Interviewer: How does an antibody grip a stretch of beta strand where greasy, charged and polar side chains sit side by side? That is the problem posed by this gamma-butyrobetaine hydroxylase-like N-terminal domain-containing protein from Burkholderiaceae.

The target sequence is: MNVPERIDLDSRAHTLTLHWPGARLQCISHAALRGACPCAGCRRIRLAAGLVQAPEDVAVVDIHSMAYGVQLIFSDGHAQGIYPWPFLEALGTVAA

The starting antibody Fv is: VH: QVQLQQSGADLVRPGASVKLSCTASGFDRFYNLIHWVKQRPEQGLEWIGRIDMNTGDTKYAPKFQDKATLTADTSSNTAYLQLSSLTSEDTAVYYCGRGRLISSWGQGTTLTVSS VL: DIVMTQSQKLMSTSVGDRVSITCKASQIVSNYLAWYQQKPGQSPKPLIYLASNRQTGVPDRFTGSGSGTDFTLTINNVQSDDLADYFCLQHYESPNTFGAGTKLELK

Predicted structure:
Amino acid sequence: MNVPERIDLDSRAHTLTLHWPGARLQCISHAALRGACPCAGCRRIRLAAGLVQAPEDVAVVDIHSMAYGVQLIFSDGHAQGIYPWPFLEALGTVAA
Amino acid sequence: QVQLQQSGADLVRPGASVKLSCTASGFDRFYNLIHWVKQRPEQGLEWIGRIDMNTGDTKYAPKFQDKATLTADTSSNTAYLQLSSLTSEDTAVYYCGRGRLISSWGQGTTLTVSS
Amino acid sequence: DIVMTQSQKLMSTSVGDRVSITCKASQIVSNYLAWYQQKPGQSPKPLIYLASNRQTGVPDRFTGSGSGTDFTLTINNVQSDDLADYFCLQHYESPNTFGAGTKLELK
Repeated sequence: MNVPERIDLDSRAHTLTLHWPGARLQCISHAALRGACPCAGCRRIRLAAGLVQAPEDVAVVDIHSMAYGVQLIFSDGHAQGIYPWPFLEALGTVAA
Repeated sequence: QVQLQQSGADLVRPGASVKLSCTASGFDRFYNLIHWVKQRPEQGLEWIGRIDMNTGDTKYAPKFQDKATLTADTSSNTAYLQLSSLTSEDTAVYYCGRGRLISSWGQGTTLTVSS
Repeated sequence: DIVMTQSQKLMSTSVGDRVSITCKASQIVSNYLAWYQQKPGQSPKPLIYLASNRQTGVPDRFTGSGSGTDFTLTINNVQSDDLADYFCLQHYESPNTFGAGTKLELK
């Protein structure tokens, strides 16, 4: 399991940049992260409706890291998602 | 979860400088923002500024622009608040806080400036 | 600088009552508003983030409401343990600014 060496939260660009081992950069928009939220509630919405609608100007306002991933706290108040490192890595680079 | 450990109480003379520390433990080293907050008994809480631990970028409240200097040592996950030209007005408890939401707080460091 | 006004400095109440503590911003801060509880000799304890979301471990008798400029912290069924100072904080823009606080005491 790869673990990032650094995470940059850019509130103006609404991006999260992960610095993976081997100097590999991954940039994911906050909207893409919100739409991809792996929590039980969002999974249920995807099963029922096919997608989770991210608010257009949603931002990640805080992160809480742990050994296996991060919790992301969004400006719409959504904080239920814990994003494992393999899940984040598999997202690739996703622009808004 | 995350704990913020602050340096111990300090007693200093007017005109001196002091450097207070705040160390984060656990996996919070990915987390970038450390804030500093001053509390005097009669004036409530005052935001001093914050530092981005990754970039070293700082923001200061205008009142503290010439009083406070924020620095960081990423290898030790430690943020520092340096206060210069101390006066009795600097006697306070100083807290560090973590994240934009300031969801975790250190225990506070009491600074006493006395002649 | 955004001024955060808590118009009530002191509120007296009884156990079981409902109390509303207000916070008004001098400019729009969207929902970037937090509430903290502080007891004497202790660090501030986070209660509410992003105007209306309870921090983990905070009883559901604490509720936050409002957006833009007008915010309210409501304490239902006040307990003796709720005797404390309550502060709002805006984190919409720098410098971040606190309200002056509201002290809650029991009659």

Designer: Numbering runs sequentially along each chain. Heavy-chain CDR-H1 and CDR-H3 lie against the target's strand from Val61 to Met66, CDR-H2 reaches target Ile7, and the light chain sits near target Val61 and Ser75. Every structure and effect here comes from a prediction model, with no binding measured.

Interviewer: What happens with heavy-chain Asn54 to Tyr, in CDR-H2?

Designer: Predicted binding is reduced. Asn54 hydrogen-bonds to the backbone of target Ile7, whereas the tyrosine rests against target Arg6. Heavy-chain Phe27 gains packing, but heavy-chain Phe30 loses some and heavy-chain Arg98 loses its hydrogen bond to target His64. The bulky ring may unsettle its surroundings, and the starting design stays the running best.

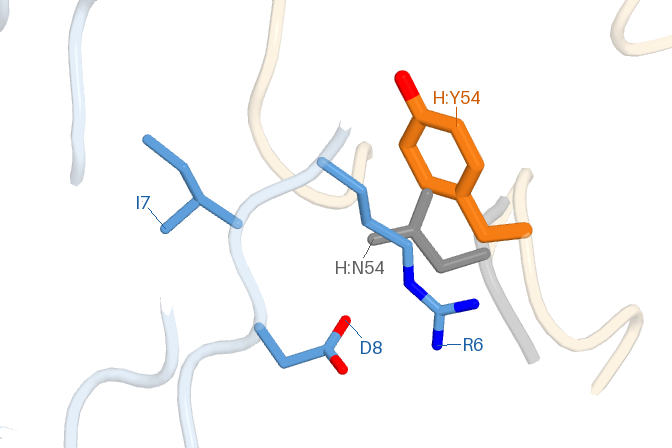
Heavy-chain Asn54 to Tyr near target Arg6, Ile7 and Asp8, with the old side chain gray, the new one orange and target residues blue. Each close-up shows one of several predicted models, with close polar atoms joined by dashes; the discussion ignores those that don't recur across predictions.

Interviewer: And light-chain His91 to Ile, in CDR-L3?

Designer: This is predicted to strengthen binding, and the mutant becomes the running best. Neither side chain touches the target steadily, although heavy-chain Asp28 now packs against target His64. Direct contacts don't explain the gain; perhaps a nonpolar residue here supports the neighbouring loops better.

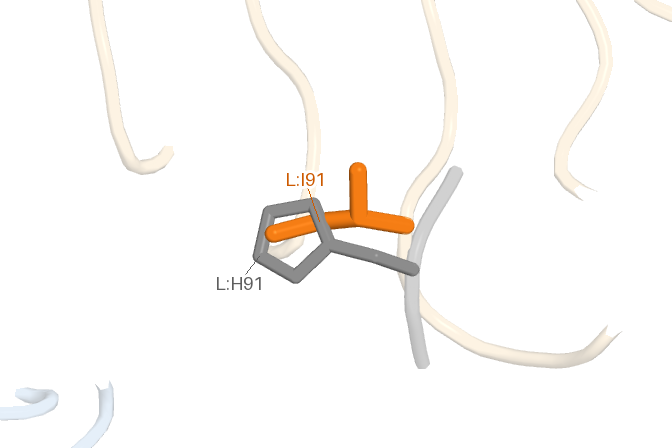
Light-chain His91 to Ile, with no target residue close enough to be drawn.

Interviewer: What about heavy-chain Asp28 to Thr with Tyr31 to Ile, both in CDR-H1?

Designer: Predicted binding is essentially unchanged, so the running best stays. Asp28 hydrogen-bonds to target Ser65 and lies against His64, while Tyr31 covers target Leu9 and Ile63. Neither replacement holds a steady contact, though heavy-chain Arg29 picks up target Val3. The lost contacts seem dispensable, or else compensated.

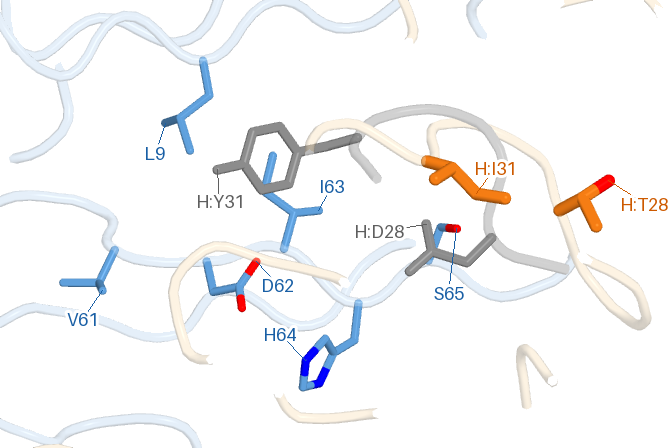
Heavy-chain Asp28 to Thr and Tyr31 to Ile, with target Leu9 and Val61 through Ser65.

Interviewer: Suppose heavy-chain Tyr31 to Phe comes with Arg98 to Asn, in CDR-H3.

Designer: The predicted effect is negative. Phe31 fails to keep the packing on target Leu9 and Ile63. Arg98 reaches the backbone of target Ile63 and lies along His64, and the shorter asparagine does neither. Since the previous mutant tolerates losing Tyr31, I suspect the arginine, but the mutations aren't separated.

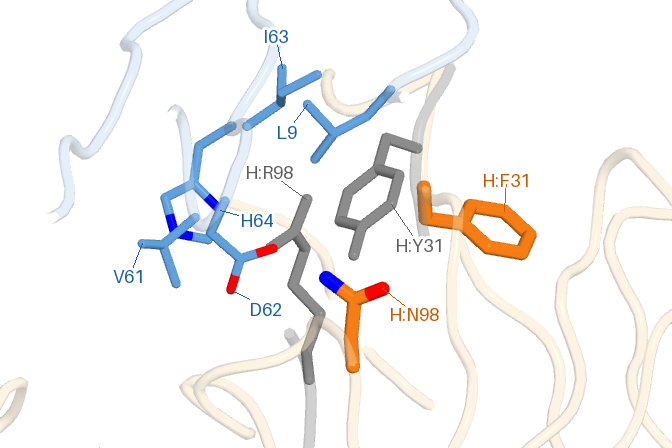
Heavy-chain Tyr31 to Phe and Arg98 to Asn, with target Leu9 and Val61 through His64.

Interviewer: How does heavy-chain Arg98 to Thr fare with light-chain Asn31 to Leu, in CDR-L1?

Designer: Predicted binding is sharply reduced. Thr98 loses the arginine's hold on target Ile63 and His64, and heavy-chain Asp28 also leaves His64. Leucine's side chain cannot make Asn31's hydrogen bond to the backbone of target Ser75, and only grazes that residue. Either polar loss could contribute.

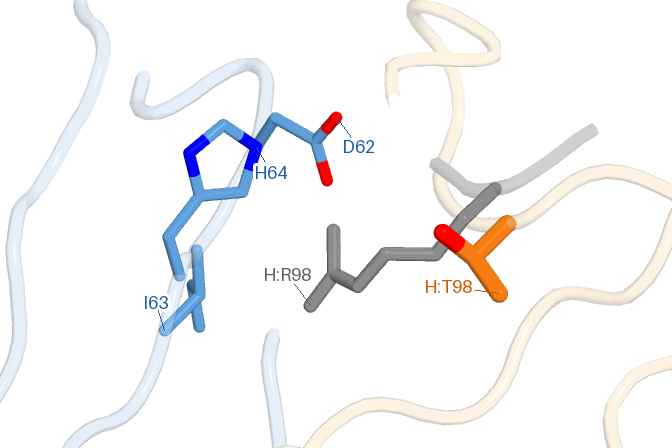
Heavy-chain Arg98 to Thr, with target Asp62, Ile63 and His64.

Interviewer: What does heavy-chain Tyr31 to Trp do alone?

Designer: It leaves predicted binding about the same and isn't kept. Tryptophan covers target Leu9 and Ile63 as tyrosine does, and extends to Asp62. There is evidently room for a larger ring, with no clear reward.

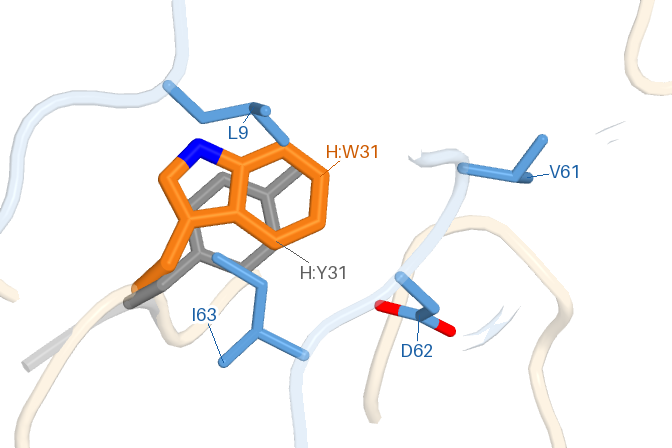
Heavy-chain Tyr31 to Trp, with target Leu9, Val61, Asp62 and Ile63.

Interviewer: And light-chain Tyr32 to Ile, in CDR-L1?

Designer: That is predicted to weaken binding greatly. The tyrosine lies against target Val61, while isoleucine finds no steady contact, and heavy-chain Leu101 loses target Ile73 as well. Being hydrophobic seems insufficient here: the ring's reach and flat face probably hold this nonpolar cluster together.

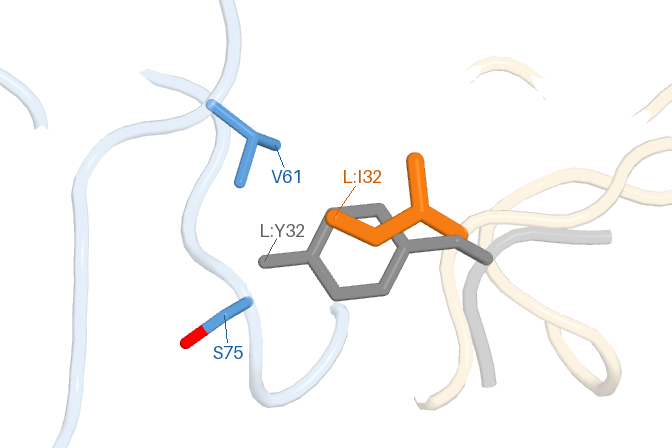
Light-chain Tyr32 to Ile, with target Val61 and Ser75.

Interviewer: Take heavy-chain Arg98 to Thr with light-chain Leu50 to Tyr, in CDR-L2.

Designer: The predicted effect is strongly negative. Tyr50 keeps leucine's contact with target Ser75 and adds Val61, and light-chain Tyr49 and Asn53 gain contacts too. But Thr98 again lacks the links to target Ile63 and His64, and heavy-chain Phe27, Asp28 and Leu101 lose packing on target Met66, His64 and Ile73, respectively. The light-chain gains apparently cannot offset those losses.

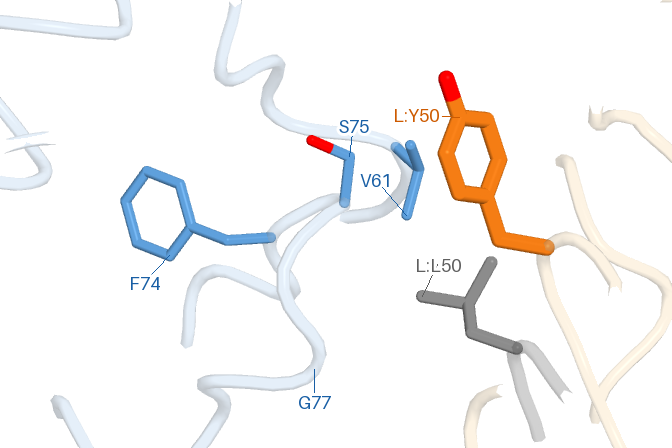
Light-chain Leu50 to Tyr, with target Val61, Phe74, Ser75 and Gly77.

Interviewer: What about heavy-chain Phe30 to Val, in CDR-H1, with Ser103 to Asp, in CDR-H3?

Designer: Predicted binding is improved, and both mutations join Ile91 in the running best. Phe30 spreads over target Pro4, Arg6, Ile7, Ser65 and Trp85. Valine keeps Ile7 and Trp85 and adds a backbone-to-backbone hydrogen bond with Ile7, perhaps because a smaller side chain lets the loop approach. Asp103 hydrogen-bonds to target His64 as serine does, despite the like charge of target Asp62 nearby.

Elsewhere, heavy-chain Asn54 settles against target Arg6, and heavy-chain Asp28 leaves target His64 and now bonds to Ser65 through its own backbone. Neither mutation can take the credit alone.

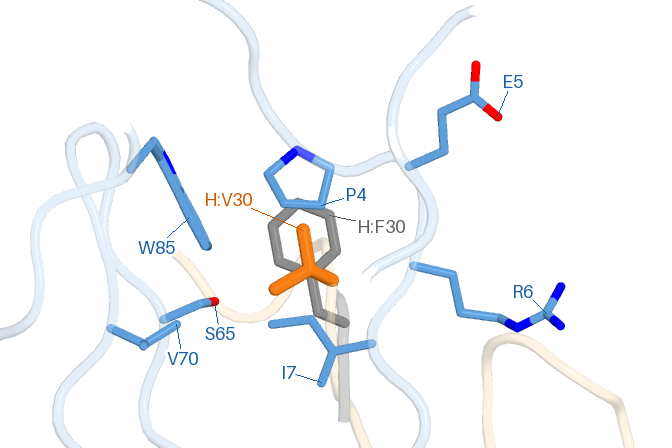
Heavy-chain Phe30 to Val, with target Pro4 through Ile7, Ser65, Val70 and Trp85.

Interviewer: What comes of heavy-chain Gly99 to Glu, in CDR-H3?

Designer: Predicted binding falls steeply. Glycine just brushes target Asp62, and the mutant cannot be placed on the target with confidence, so its contacts are unknown. Glutamate plausibly brings both crowding and a repelling charge beside that aspartate.

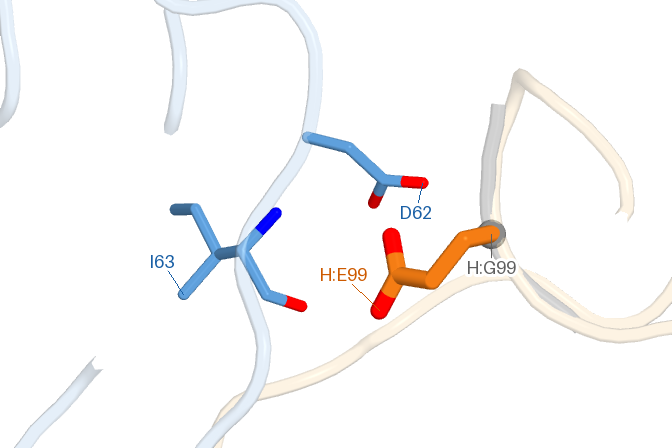
Heavy-chain Gly99 to Glu, laid onto the earlier design's pose, with target Asp62 and Ile63.

Interviewer: And heavy-chain Asp28 to Asn?

Designer: The predicted effect is neutral, and Asp28 stays. Its backbone hydrogen bond to target Ser65 fades to a faint touch with asparagine. As the earlier threonine also suggests, neither the charge nor that bond seems essential.

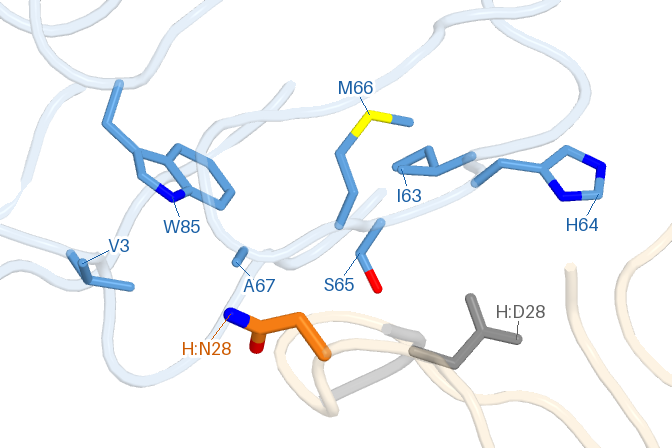
Heavy-chain Asp28 to Asn, with target Val3, Ile63 through Ala67 and Trp85.

Interviewer: How about heavy-chain Phe27 to Tyr, in CDR-H1?

Designer: Predicted binding hardly moves, so Phe27 remains. Both rings lie over target Met66 and Ala67, and both residues bond to target Ser65 through their backbone. Tyrosine adds packing on Ser65 but loses the backbone pairing with Met66, seemingly an even trade.

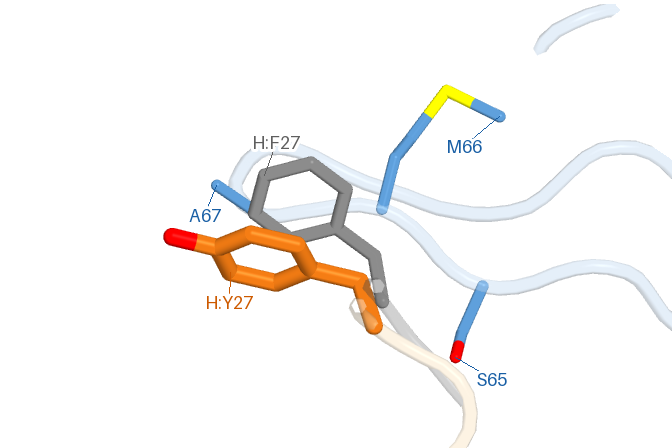
Heavy-chain Phe27 to Tyr, with target Ser65, Met66 and Ala67.

Interviewer: What follows from heavy-chain Leu101 to Tyr, in CDR-H3?

Designer: Binding is predicted to weaken severely. Leucine nestles among target Val61, Asp62 and Ile73 while its backbone hydrogen-bonds to Asp62. Tyrosine keeps only the packing against Asp62. I infer that the space suits a compact, branched side chain, and that the long ring pulls the backbone out of position.

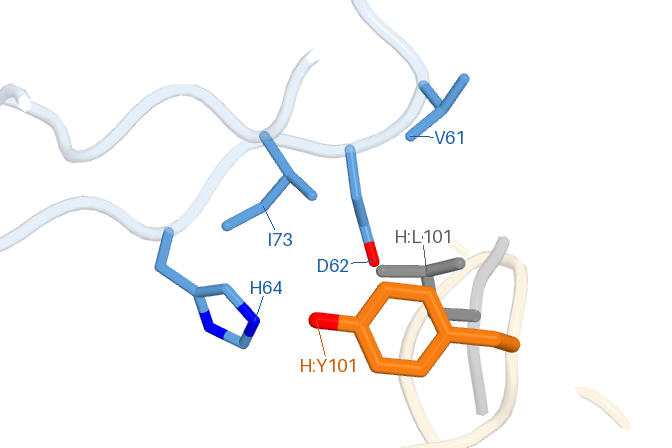
Heavy-chain Leu101 to Tyr, with target Val61, Asp62, His64 and Ile73.

Interviewer: Consider heavy-chain Arg29 to Ser with Val30 to Thr, in CDR-H1.

Designer: Together they reduce predicted binding. Arg29 only skims target Glu5 and Ser65, and serine skims just Ser65. Thr30 keeps valine's contacts with target Ile7 and Trp85 and adds a hydrogen bond to Ser65, while heavy-chain Phe27 and Asp28 lose their backbone bonds to that serine. The hydroxyl may compete with them or sit poorly among nonpolar neighbours, though removing the arginine could also matter.

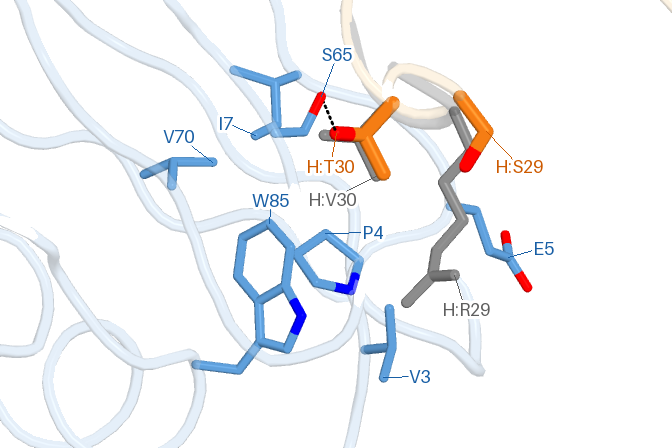
Heavy-chain Arg29 to Ser and Val30 to Thr, with target residues including Glu5, Ile7, Ser65 and Trp85.

Interviewer: And heavy-chain Phe27 to Leu?

Designer: Predicted binding is much as before, and the running best stands. Leucine still covers target Met66 and Ala67, although the backbone hydrogen bonds to Ser65 and Met66 disappear. Taken with the tyrosine result, this suggests that nonpolar cover is enough, aromatic or otherwise.

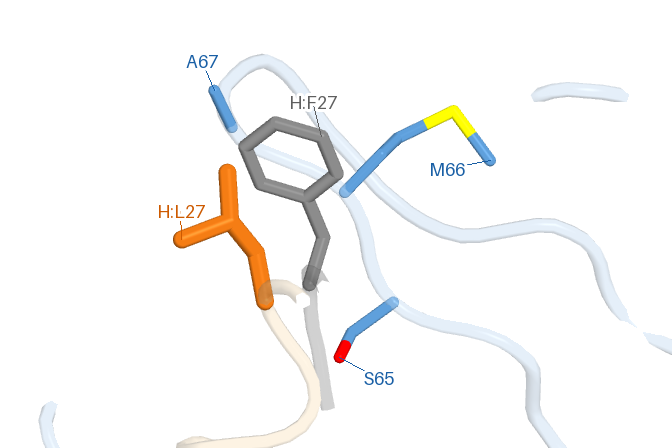
Heavy-chain Phe27 to Leu, with target Ser65, Met66 and Ala67.

Interviewer: What if heavy-chain Asp28 to Asn is paired with light-chain Leu50 to Tyr?

Designer: The pair has a negative predicted effect. Asn28 again loosens from target Ser65, and Tyr50 again adds target Val61 to its contact with Ser75. Other contacts appear, including a hydrogen bond from heavy-chain Arg100 to target Ser11. However, heavy-chain Asn54 leaves target Arg6, and heavy-chain Arg98 loses its salt bridge with target Asp62 and its bond to the Ile63 backbone. Asn28 alone is neutral, so the tyrosine is the likelier cause, perhaps by shifting how the antibody sits.

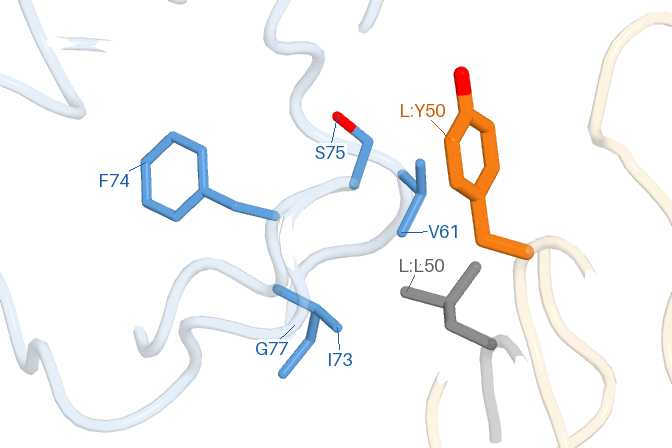
Light-chain Leu50 to Tyr, with target Val61, Ile73, Phe74, Ser75 and Gly77.

Interviewer: What about light-chain Asn53 to Thr, in CDR-L2, with Ile91 to Gln?

Designer: Predicted binding is greatly reduced. Asn53 and threonine both sit at the fringe of target Gly77. Ile91 by now lightly touches target Val61, whereas glutamine has no steady contact, and heavy-chain Asp28 loses its backbone bond to target Ser65. Such small changes hardly explain the drop. A nonpolar preference at 91 would fit the earlier gain over histidine, but Thr53 may contribute.

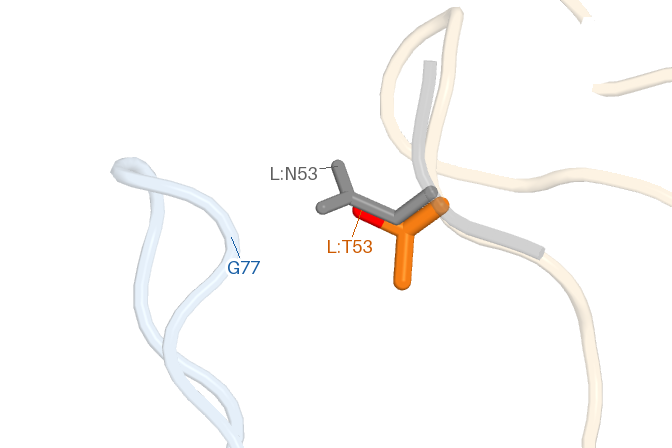
Light-chain Asn53 to Thr, with target Gly77.

Interviewer: Which design comes out best overall?

Designer: The one carrying light-chain His91 to Ile with heavy-chain Phe30 to Val and Ser103 to Asp. Its predicted binding is much improved over the start, and its interface is modelled with confidence.

Its sequence is: VH: QVQLQQSGADLVRPGASVKLSCTASGFDRVYNLIHWVKQRPEQGLEWIGRIDMNTGDTKYAPKFQDKATLTADTSSNTAYLQLSSLTSEDTAVYYCGRGRLIDSWGQGTTLTVSS VL: DIVMTQSQKLMSTSVGDRVSITCKASQIVSNYLAWYQQKPGQSPKPLIYLASNRQTGVPDRFTGSGSGTDFTLTINNVQSDDLADYFCLQIYESPNTFGAGTKLELK

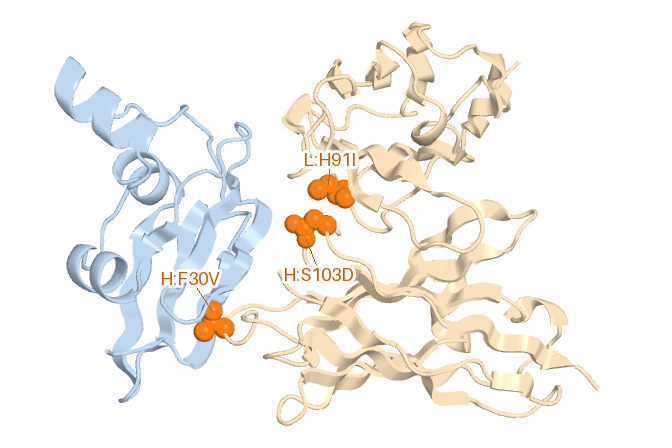
The whole final complex, with the target pale blue, the binder pale orange and side chains that differ from the start as orange spheres.

Interviewer: So what does this target want from a binder?

Designer: The predictions favor a close fit around target Val61 through His64. Leucine at heavy-chain 101 meets target Val61 and Ile73, and an aromatic ring at light-chain 32 also covers Val61. Heavy-chain Arg98 supplies the reach and charge to engage target Asp62, Ile63 and His64; every mutant lacking it fares worse, though each carries another mutation. Beside it, glycine is favored at heavy-chain 99.

The models also favor nonpolar isoleucine at light-chain 91 and, as a pair, heavy-chain Val30 against target Ile7 and Trp85 with heavy-chain Asp103 at target His64. Light-chain Asn31 is worth keeping for its bond to the backbone of target Ser75. Heavy-chain 27, 28 and 31 are more forgiving.

The predictions argue against glutamate at heavy-chain 99, isoleucine at light-chain 32, and tyrosine at heavy-chain 54 or 101 and probably at light-chain 50. Extra contacts at the edge appear to be a poor bargain when they disturb the hold on the central strand.